# Tuning a nanobody against a ribonuclease P protein

The target is the protein component of ribonuclease P from Chloroflexota, and the binder is a 126-residue nanobody. Every structure and binding outcome here is computed; none is measured.

Target sequence: MRRAQRLRHRQEFAAVYRRGRPYRSDLLALRALRTGHEPSRFGFAVRQALGNAVVRNRVKRRLREAVRSLPVAAGWDLVLNARAGAVEAEYHQLRAEVSKLMARAGVLEDGKGTAG

Starting nanobody: QVQLQESGGGLVQAGGSLRLSCAASERTDSLFFMGWFRQGPGKEREFAAAILWSVGYTYYADSVKGRFTISRDNDKNTVYLQMNSLKPDDTAVYYCAASSGHTPREVRGREAYDYWGQGTQVTVSS

A model of the two together, with the target as the first chain:
Amino acid sequence: MRRAQRLRHRQEFAAVYRRGRPYRSDLLALRALRTGHEPSRFGFAVRQALGNAVVRNRVKRRLREAVRSLPVAAGWDLVLNARAGAVEAEYHQLRAEVSKLMARAGVLEDGKGTAG
Amino acid sequence: QVQLQESGGGLVQAGGSLRLSCAASERTDSLFFMGWFRQGPGKEREFAAAILWSVGYTYYADSVKGRFTISRDNDKNTVYLQMNSLKPDDTAVYYCAASSGHTPREVRGREAYDYWGQGTQVTVSS
């Protein structure tokens, strides 16, 4: 994931938490803020209570990988938070939940769900 | 390892319809995208359609929009391509493709797909 596609600073995360719309699943939570900026930017958060630095970095890496495989539309600031179940989840489970949350939030490119 | 088996190819008159099927040999819950590419005579293999397995979103090449419909059957680990209003330019070998989603590329690009079928010939006569 390129540097320009990452939320890096506390104030960037705070803006998404304050103004972004929330979406939840069993393993993850998503905050989605429409910004109009290109490219879309991503933040990943794993609370310290969920594990040591090695565990938390592994979860963040797997979430980054899952997001990189999706056709995310431009113009968004997005934060994914891991819930406790994400630590033990298999990668395909995380990827499926990321996909579903992103679809619910309307942030995926839709190539037309209707016949064409 | 996922093995893909296409069926449904054949000869059809222009304006006709054909339905392709592609069955995955094993688990599709580890797959991310499934789709169809085609290769006409003297051309490169090009994207036709894909479906994002977990949510059912579909993606089409401009050349097939409105005529082709991709769909899935989760229970059978199978993707379908319904091809209507066929034109001679649709003549090609059609390849089923699947992505494991490990390192994403553009969903319309060949590099996004890790597994490929053997191909099935579709011939559209004038």

Numbering runs sequentially along each chain, without an antibody scheme.

The starting design sits across two helical stretches of the target and their adjoining loops. In CDR1, D29 rests on target H92, the S30 backbone hydrogen-bonds to target R95, and F32 lies against target S69, L70 and R95. CDR2 reaches along the later helix toward the target's tail. From CDR3, S100 makes another backbone hydrogen bond to target R95, while P104 leans on target R68 and S69.

Each step mutates the working design, the best so far, and is compared with it.

## Step 1: S30H and F32Y

S30H and F32Y together leave predicted binding about the same. H30 keeps the backbone bond to target R95, and both packs against and hydrogen-bonds to target H92. Y32 retains phenylalanine's packing and adds a bond to the backbone of target A66. The extra contacts bring no clear gain, and neither mutation is kept.

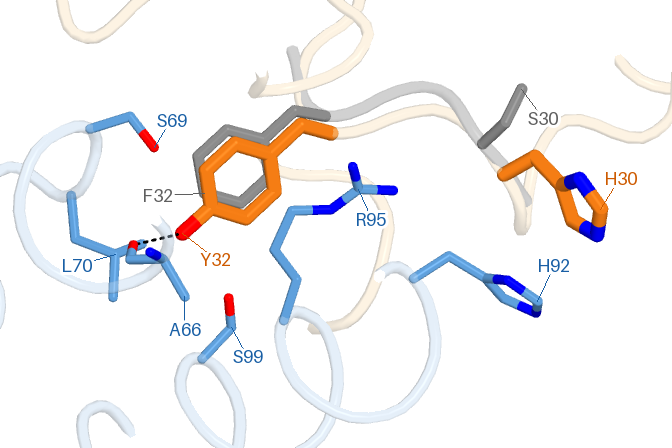
S30H and F32Y near target S69, H92 and R95, with old side chains gray, new ones orange and target residues blue. Throughout, dashed lines are the polar contacts of just the one model drawn; the discussion ignores those that don't recur across predictions.

## Step 2: F32Y and Y59S

Pairing F32Y with Y59S is predicted to destabilize the complex severely. No reliable pose emerges. In CDR2, Y59 packed against target P71 and G111 and hydrogen-bonded to the backbone of target E109, a reach serine lacks. Since Y32 was tolerated in step 1, suspicion falls on Y59S, though it is never tested alone.

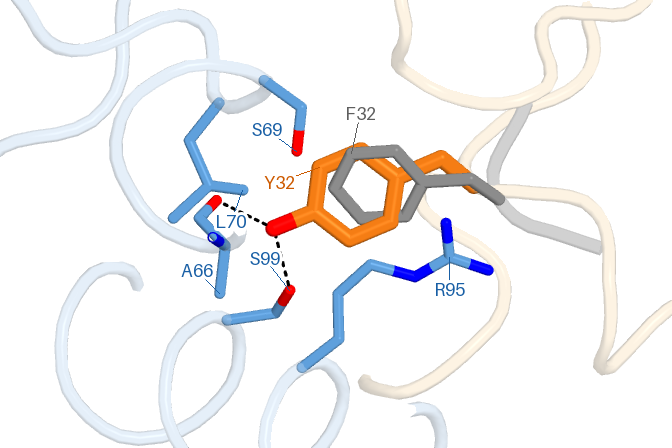
F32Y with target A66, S69, L70 and R95.

## Step 3: F32S and P104E

With F32S and P104E, predicted binding is much weaker. Serine removes the ring covering target S69, L70 and R95, while glutamate puts a flexible, charged side chain where proline met target R68 and S69. The model finds no convincing placement, and either change could be responsible.

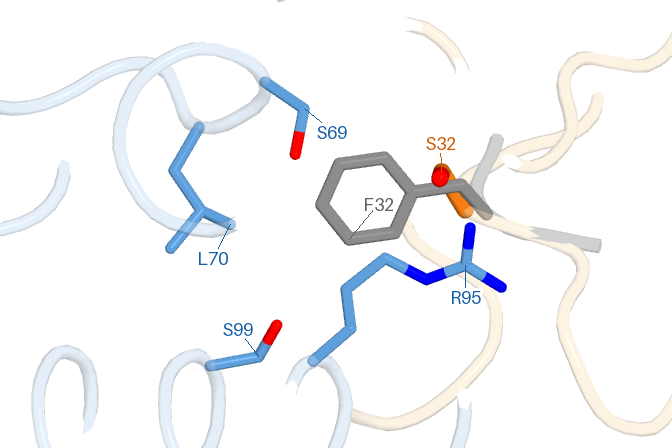
F32S laid onto the earlier pose, beside target S69, L70 and R95.

## Step 4: T103D

T103D, in CDR3, is predicted to destabilize the complex sharply. The threonine had no consistent contact with the target and the variant has no dependable pose, so contacts do not explain the loss.

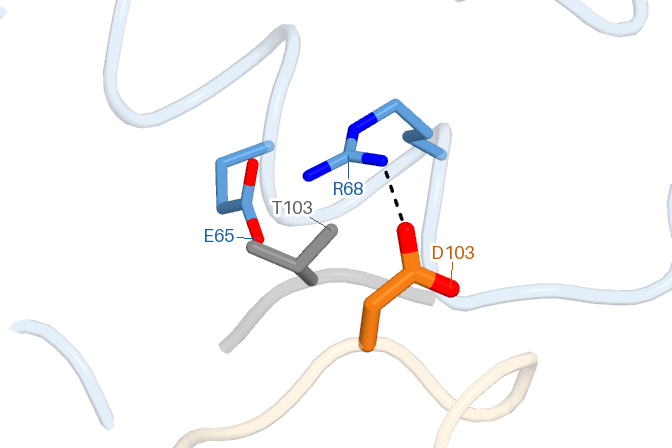
T103D with target E65 and R68.

## Step 5: G101E

G101E makes predicted binding weaker. This CDR3 glycine only grazed target Y91 and R95. Glutamate might seem a natural partner for arginine, but the pose becomes uncertain, perhaps because the loop needs glycine's small size or flexibility.

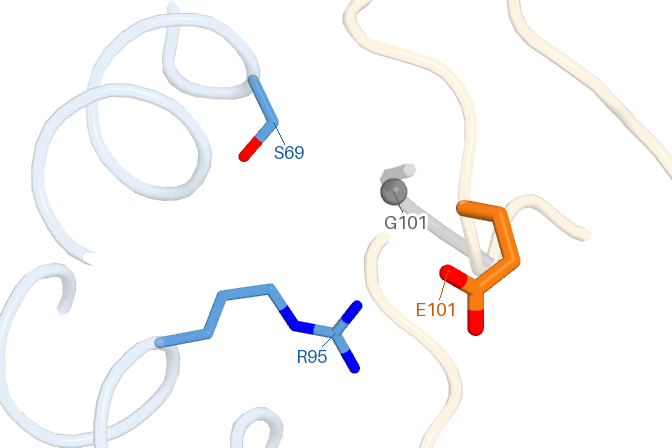
G101E laid onto the earlier pose, near target S69 and R95.

## Step 6: S54D

Predicted binding is essentially unchanged by S54D. The CDR2 aspartate keeps serine's contact with target A96 and adds a salt bridge to target R95. The nanobody shifts, gaining hydrogen bonds through L31, G101 and H102 but losing the S30 bond to target R95 and the P104 contact with target S69. These trades may cancel out, and S54 stays.

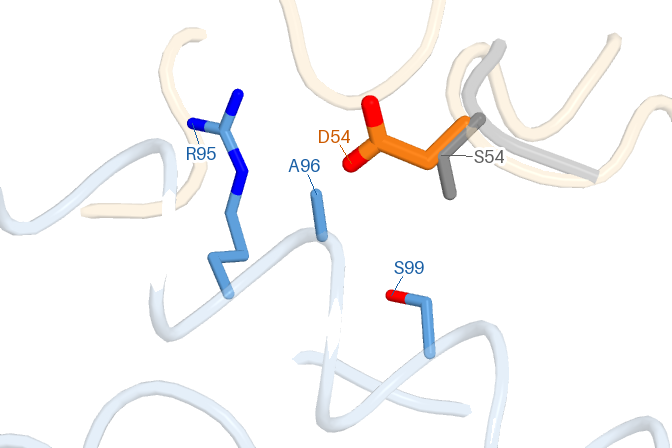
S54D beside target R95, A96 and S99.

## Step 7: T58W

T58W is predicted to destabilize the complex. In CDR2, T58 formed a backbone-to-backbone hydrogen bond with target G111. Tryptophan could in principle keep that bond, but its bulk may disturb the fit against the target's tail. Without a trustworthy pose, this remains a guess.

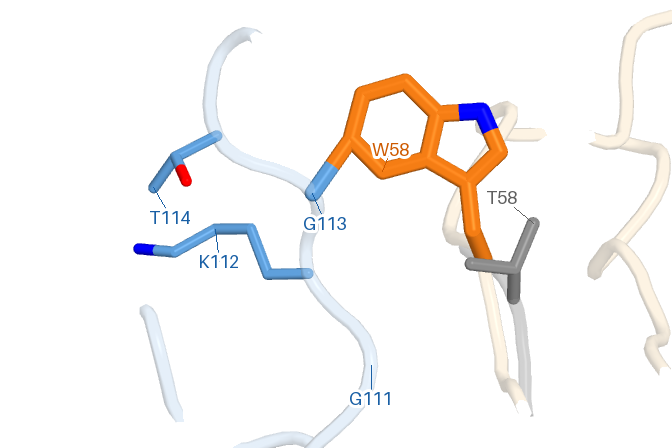
T58W alongside target G111 to T114.

## Step 8: H102D

For H102D, predicted binding is weaker. The CDR3 histidine just brushed target E65, so aspartate may bring two negative charges together. The variant's placement is too uncertain to confirm that repulsion.

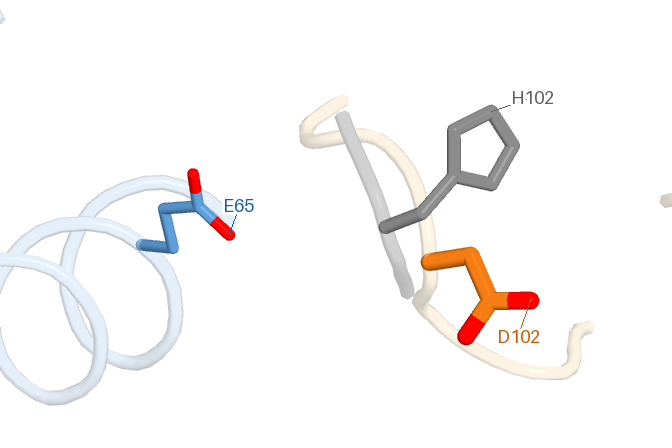
H102D and target E65.

## Step 9: D29E and P104I

D29E and P104I together give far weaker predicted binding. The first lengthens the acid resting on target H92, and the second replaces the proline against target R68 and S69 with a branched hydrophobic residue. No credible pose results, and the two effects cannot be separated.

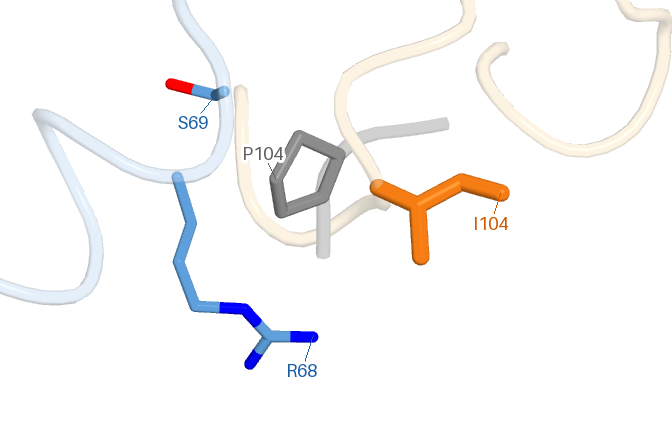
P104I with target R68 and S69.

## Step 10: G101N

G101N is predicted to destabilize the complex greatly. As with glutamate, the light touch on target Y91 and R95 gives way to an unresolved pose. Asparagine is neutral, which suggests that limited room or backbone shape matters more here than charge.

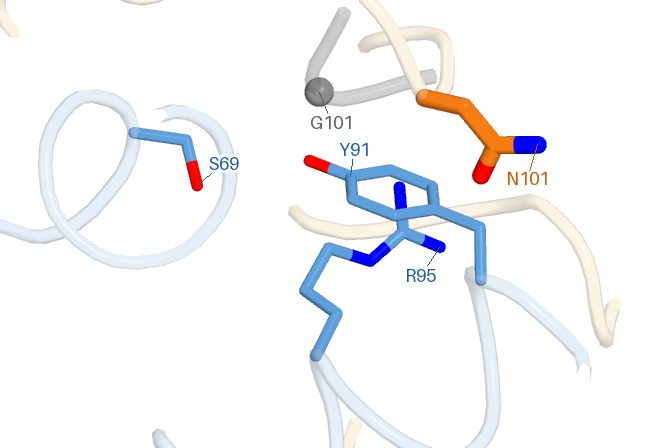
G101N laid onto the earlier pose, near target S69, Y91 and R95.

## Step 11: Y57F

Y57F hardly moves predicted binding. Phenylalanine packs against target A103, L108 and D110 just as the CDR2 tyrosine did, suggesting the ring does most of the work. Elsewhere, binder R108 gains a salt bridge to target E109, and P104 slips off target S69. The working design keeps its tyrosine.

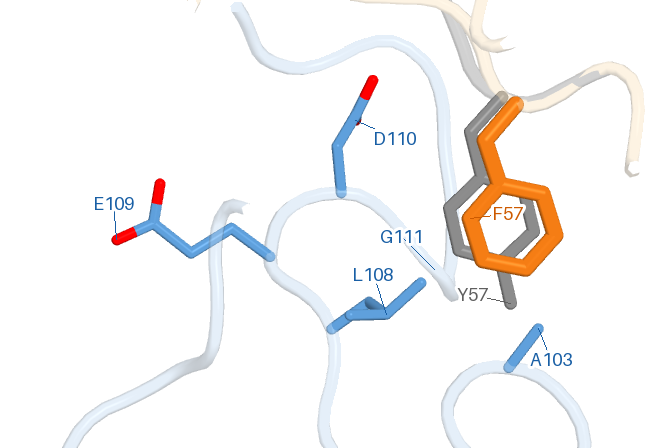
Y57F against target A103, L108 and D110.

## Step 12: F33Y

Predicted binding weakens with F33Y. This CDR1 ring made only glancing contact with target S69 and P71. An added hydroxyl may be hard to accommodate, but there is no firm pose to show why.

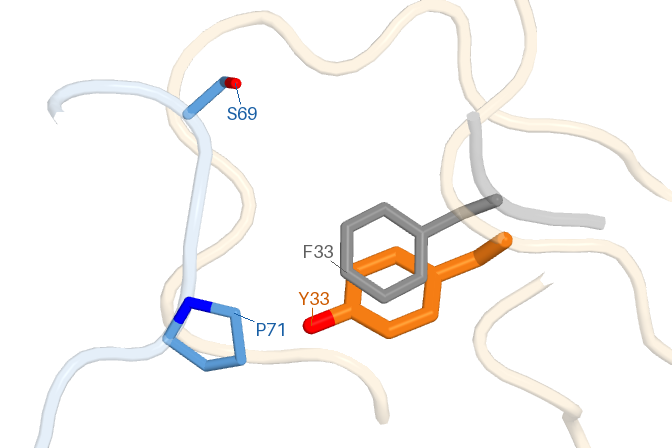
F33Y near target S69 and P71.

## Step 13: S100L

S100L is predicted to stabilize the complex. Leucine keeps serine's backbone hydrogen bond to target R95. Binder R108 gains a salt bridge to target E109 and P104 leaves target S69, but both also happened in step 11 without benefit. The contacts therefore do not explain the gain, though leucine may help support the CDR3 loop. S100L joins the working design.

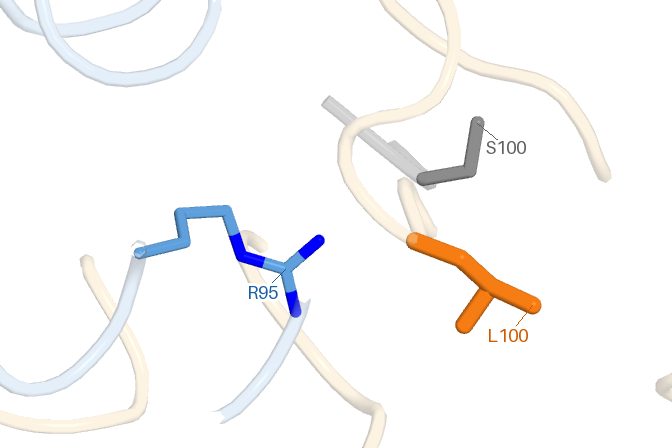
S100L beside target R95.

## Step 14: S54D and T103D

Adding S54D and T103D makes predicted binding much weaker. S54 had rested on target A96, T103 had no lasting contact, and the variant cannot be placed with confidence. The single mutations in steps 4 and 6 point toward T103D, although both predate L100.

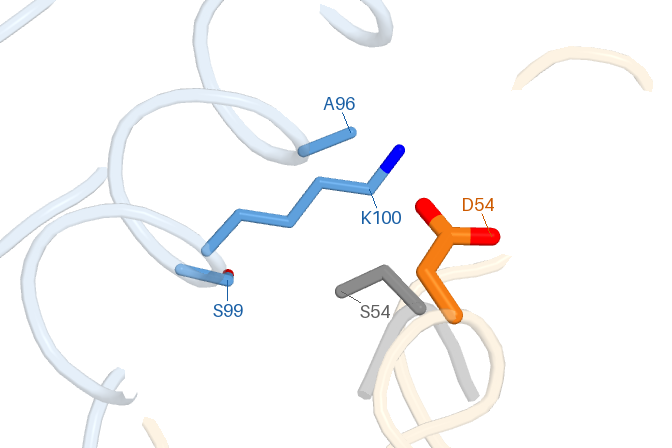
S54D laid onto the earlier pose, near target A96, S99 and K100.

## Step 15: T103D

T103D alone, now alongside L100, is predicted to destabilize the complex heavily. Again there is no steady threonine contact to lose and no reliable pose to inspect. This mutation is enough to account for a loss like that in step 14.

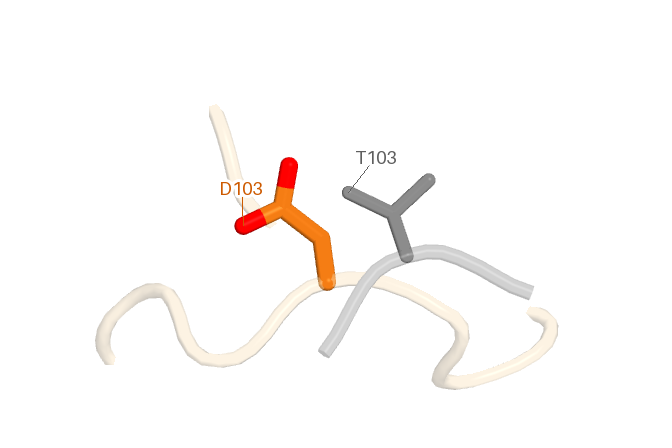
T103D, with no target residue close enough to be drawn.

## Step 16: T103D and P104V

Combining T103D with P104V makes predicted binding stronger. The pose shifts, and D103 now rests on target S69. Where proline leaned on target R68, V104 packs against target P71 and forms a backbone-to-backbone hydrogen bond with target S69. Neighboring binder R105 also packs on P71 and bonds to the backbones of target R68 and L70. In exchange, binder F33 and L52 lose contact with target P71 and L70, respectively, and Y57 loses a hydrogen bond to the backbone of target A103.

Proline restricts the backbone and lacks an amide hydrogen to donate, so replacing it plausibly lets CDR3 settle against the target. That cannot be the whole story, since the pairs containing P104E and P104I fared badly. Valine rescues D103, but it is never tried alone, so aspartate's contribution is unknown. Both mutations are carried forward.

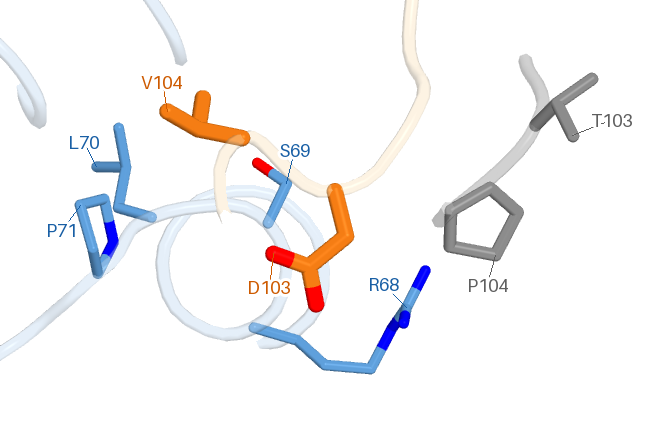
T103D and P104V beside target R68 to P71, with the old binder laid onto the new pose.

## Step 17: Y57F and R105N

Y57F with R105N is predicted to destabilize the complex markedly. No dependable pose remains. Y57F preserved its packing on target A103, L108 and D110 in step 11, so R105N is the likelier cause, though the pose has since shifted. Asparagine may be too short to replace arginine's packing on target P71 and its bonds to the target backbone. Neither mutation is kept.

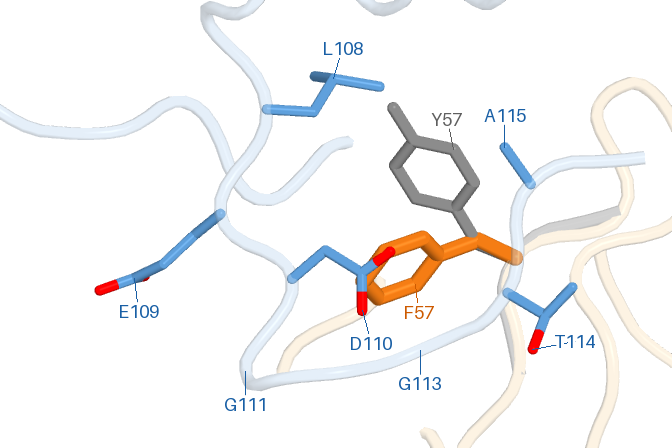
Y57F laid onto the earlier pose, near target L108, E109 and D110.

## The final design

The best design comes from step 16 and carries S100L, T103D and P104V, all in CDR3. Its predicted binding is much stronger than the starting design's, with moderate confidence in the modelled interface.

Final nanobody: QVQLQESGGGLVQAGGSLRLSCAASERTDSLFFMGWFRQGPGKEREFAAAILWSVGYTYYADSVKGRFTISRDNDKNTVYLQMNSLKPDDTAVYYCAASLGHDVREVRGREAYDYWGQGTQVTVSS

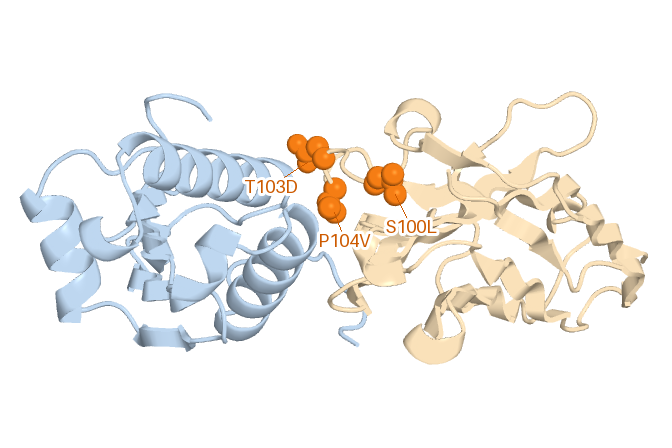
The final complex, with the target pale blue, the binder pale orange and side chains that differ from the start as orange spheres.

## What this target wants

The predictions favor a CDR3 that grips target R68 to P71, largely through the target's backbone. That means D103 and V104 as a pair, followed by a long hydrogen-bond donor, R105. They also favor leucine at binder position 100, whose backbone bonds to target R95.

The rest of the modelled interface uses aromatic rings at binder positions 32, over target S69, L70 and R95, and 57, over target A103, L108 and D110. Small S54 rests on target A96, hydrophobic V55 meets target S99, K100 and A103, and polar D29 bonds to target H92.

In the binder, the predictions argue against replacing G101, introducing D103 while P104 remains, and making H102D, F33Y or T58W. Shrinking F32, Y59 or R105 also looks risky, although each was tried only with another mutation. Extra hydrogen bonds or salt bridges do not, by themselves, ensure stronger predicted binding.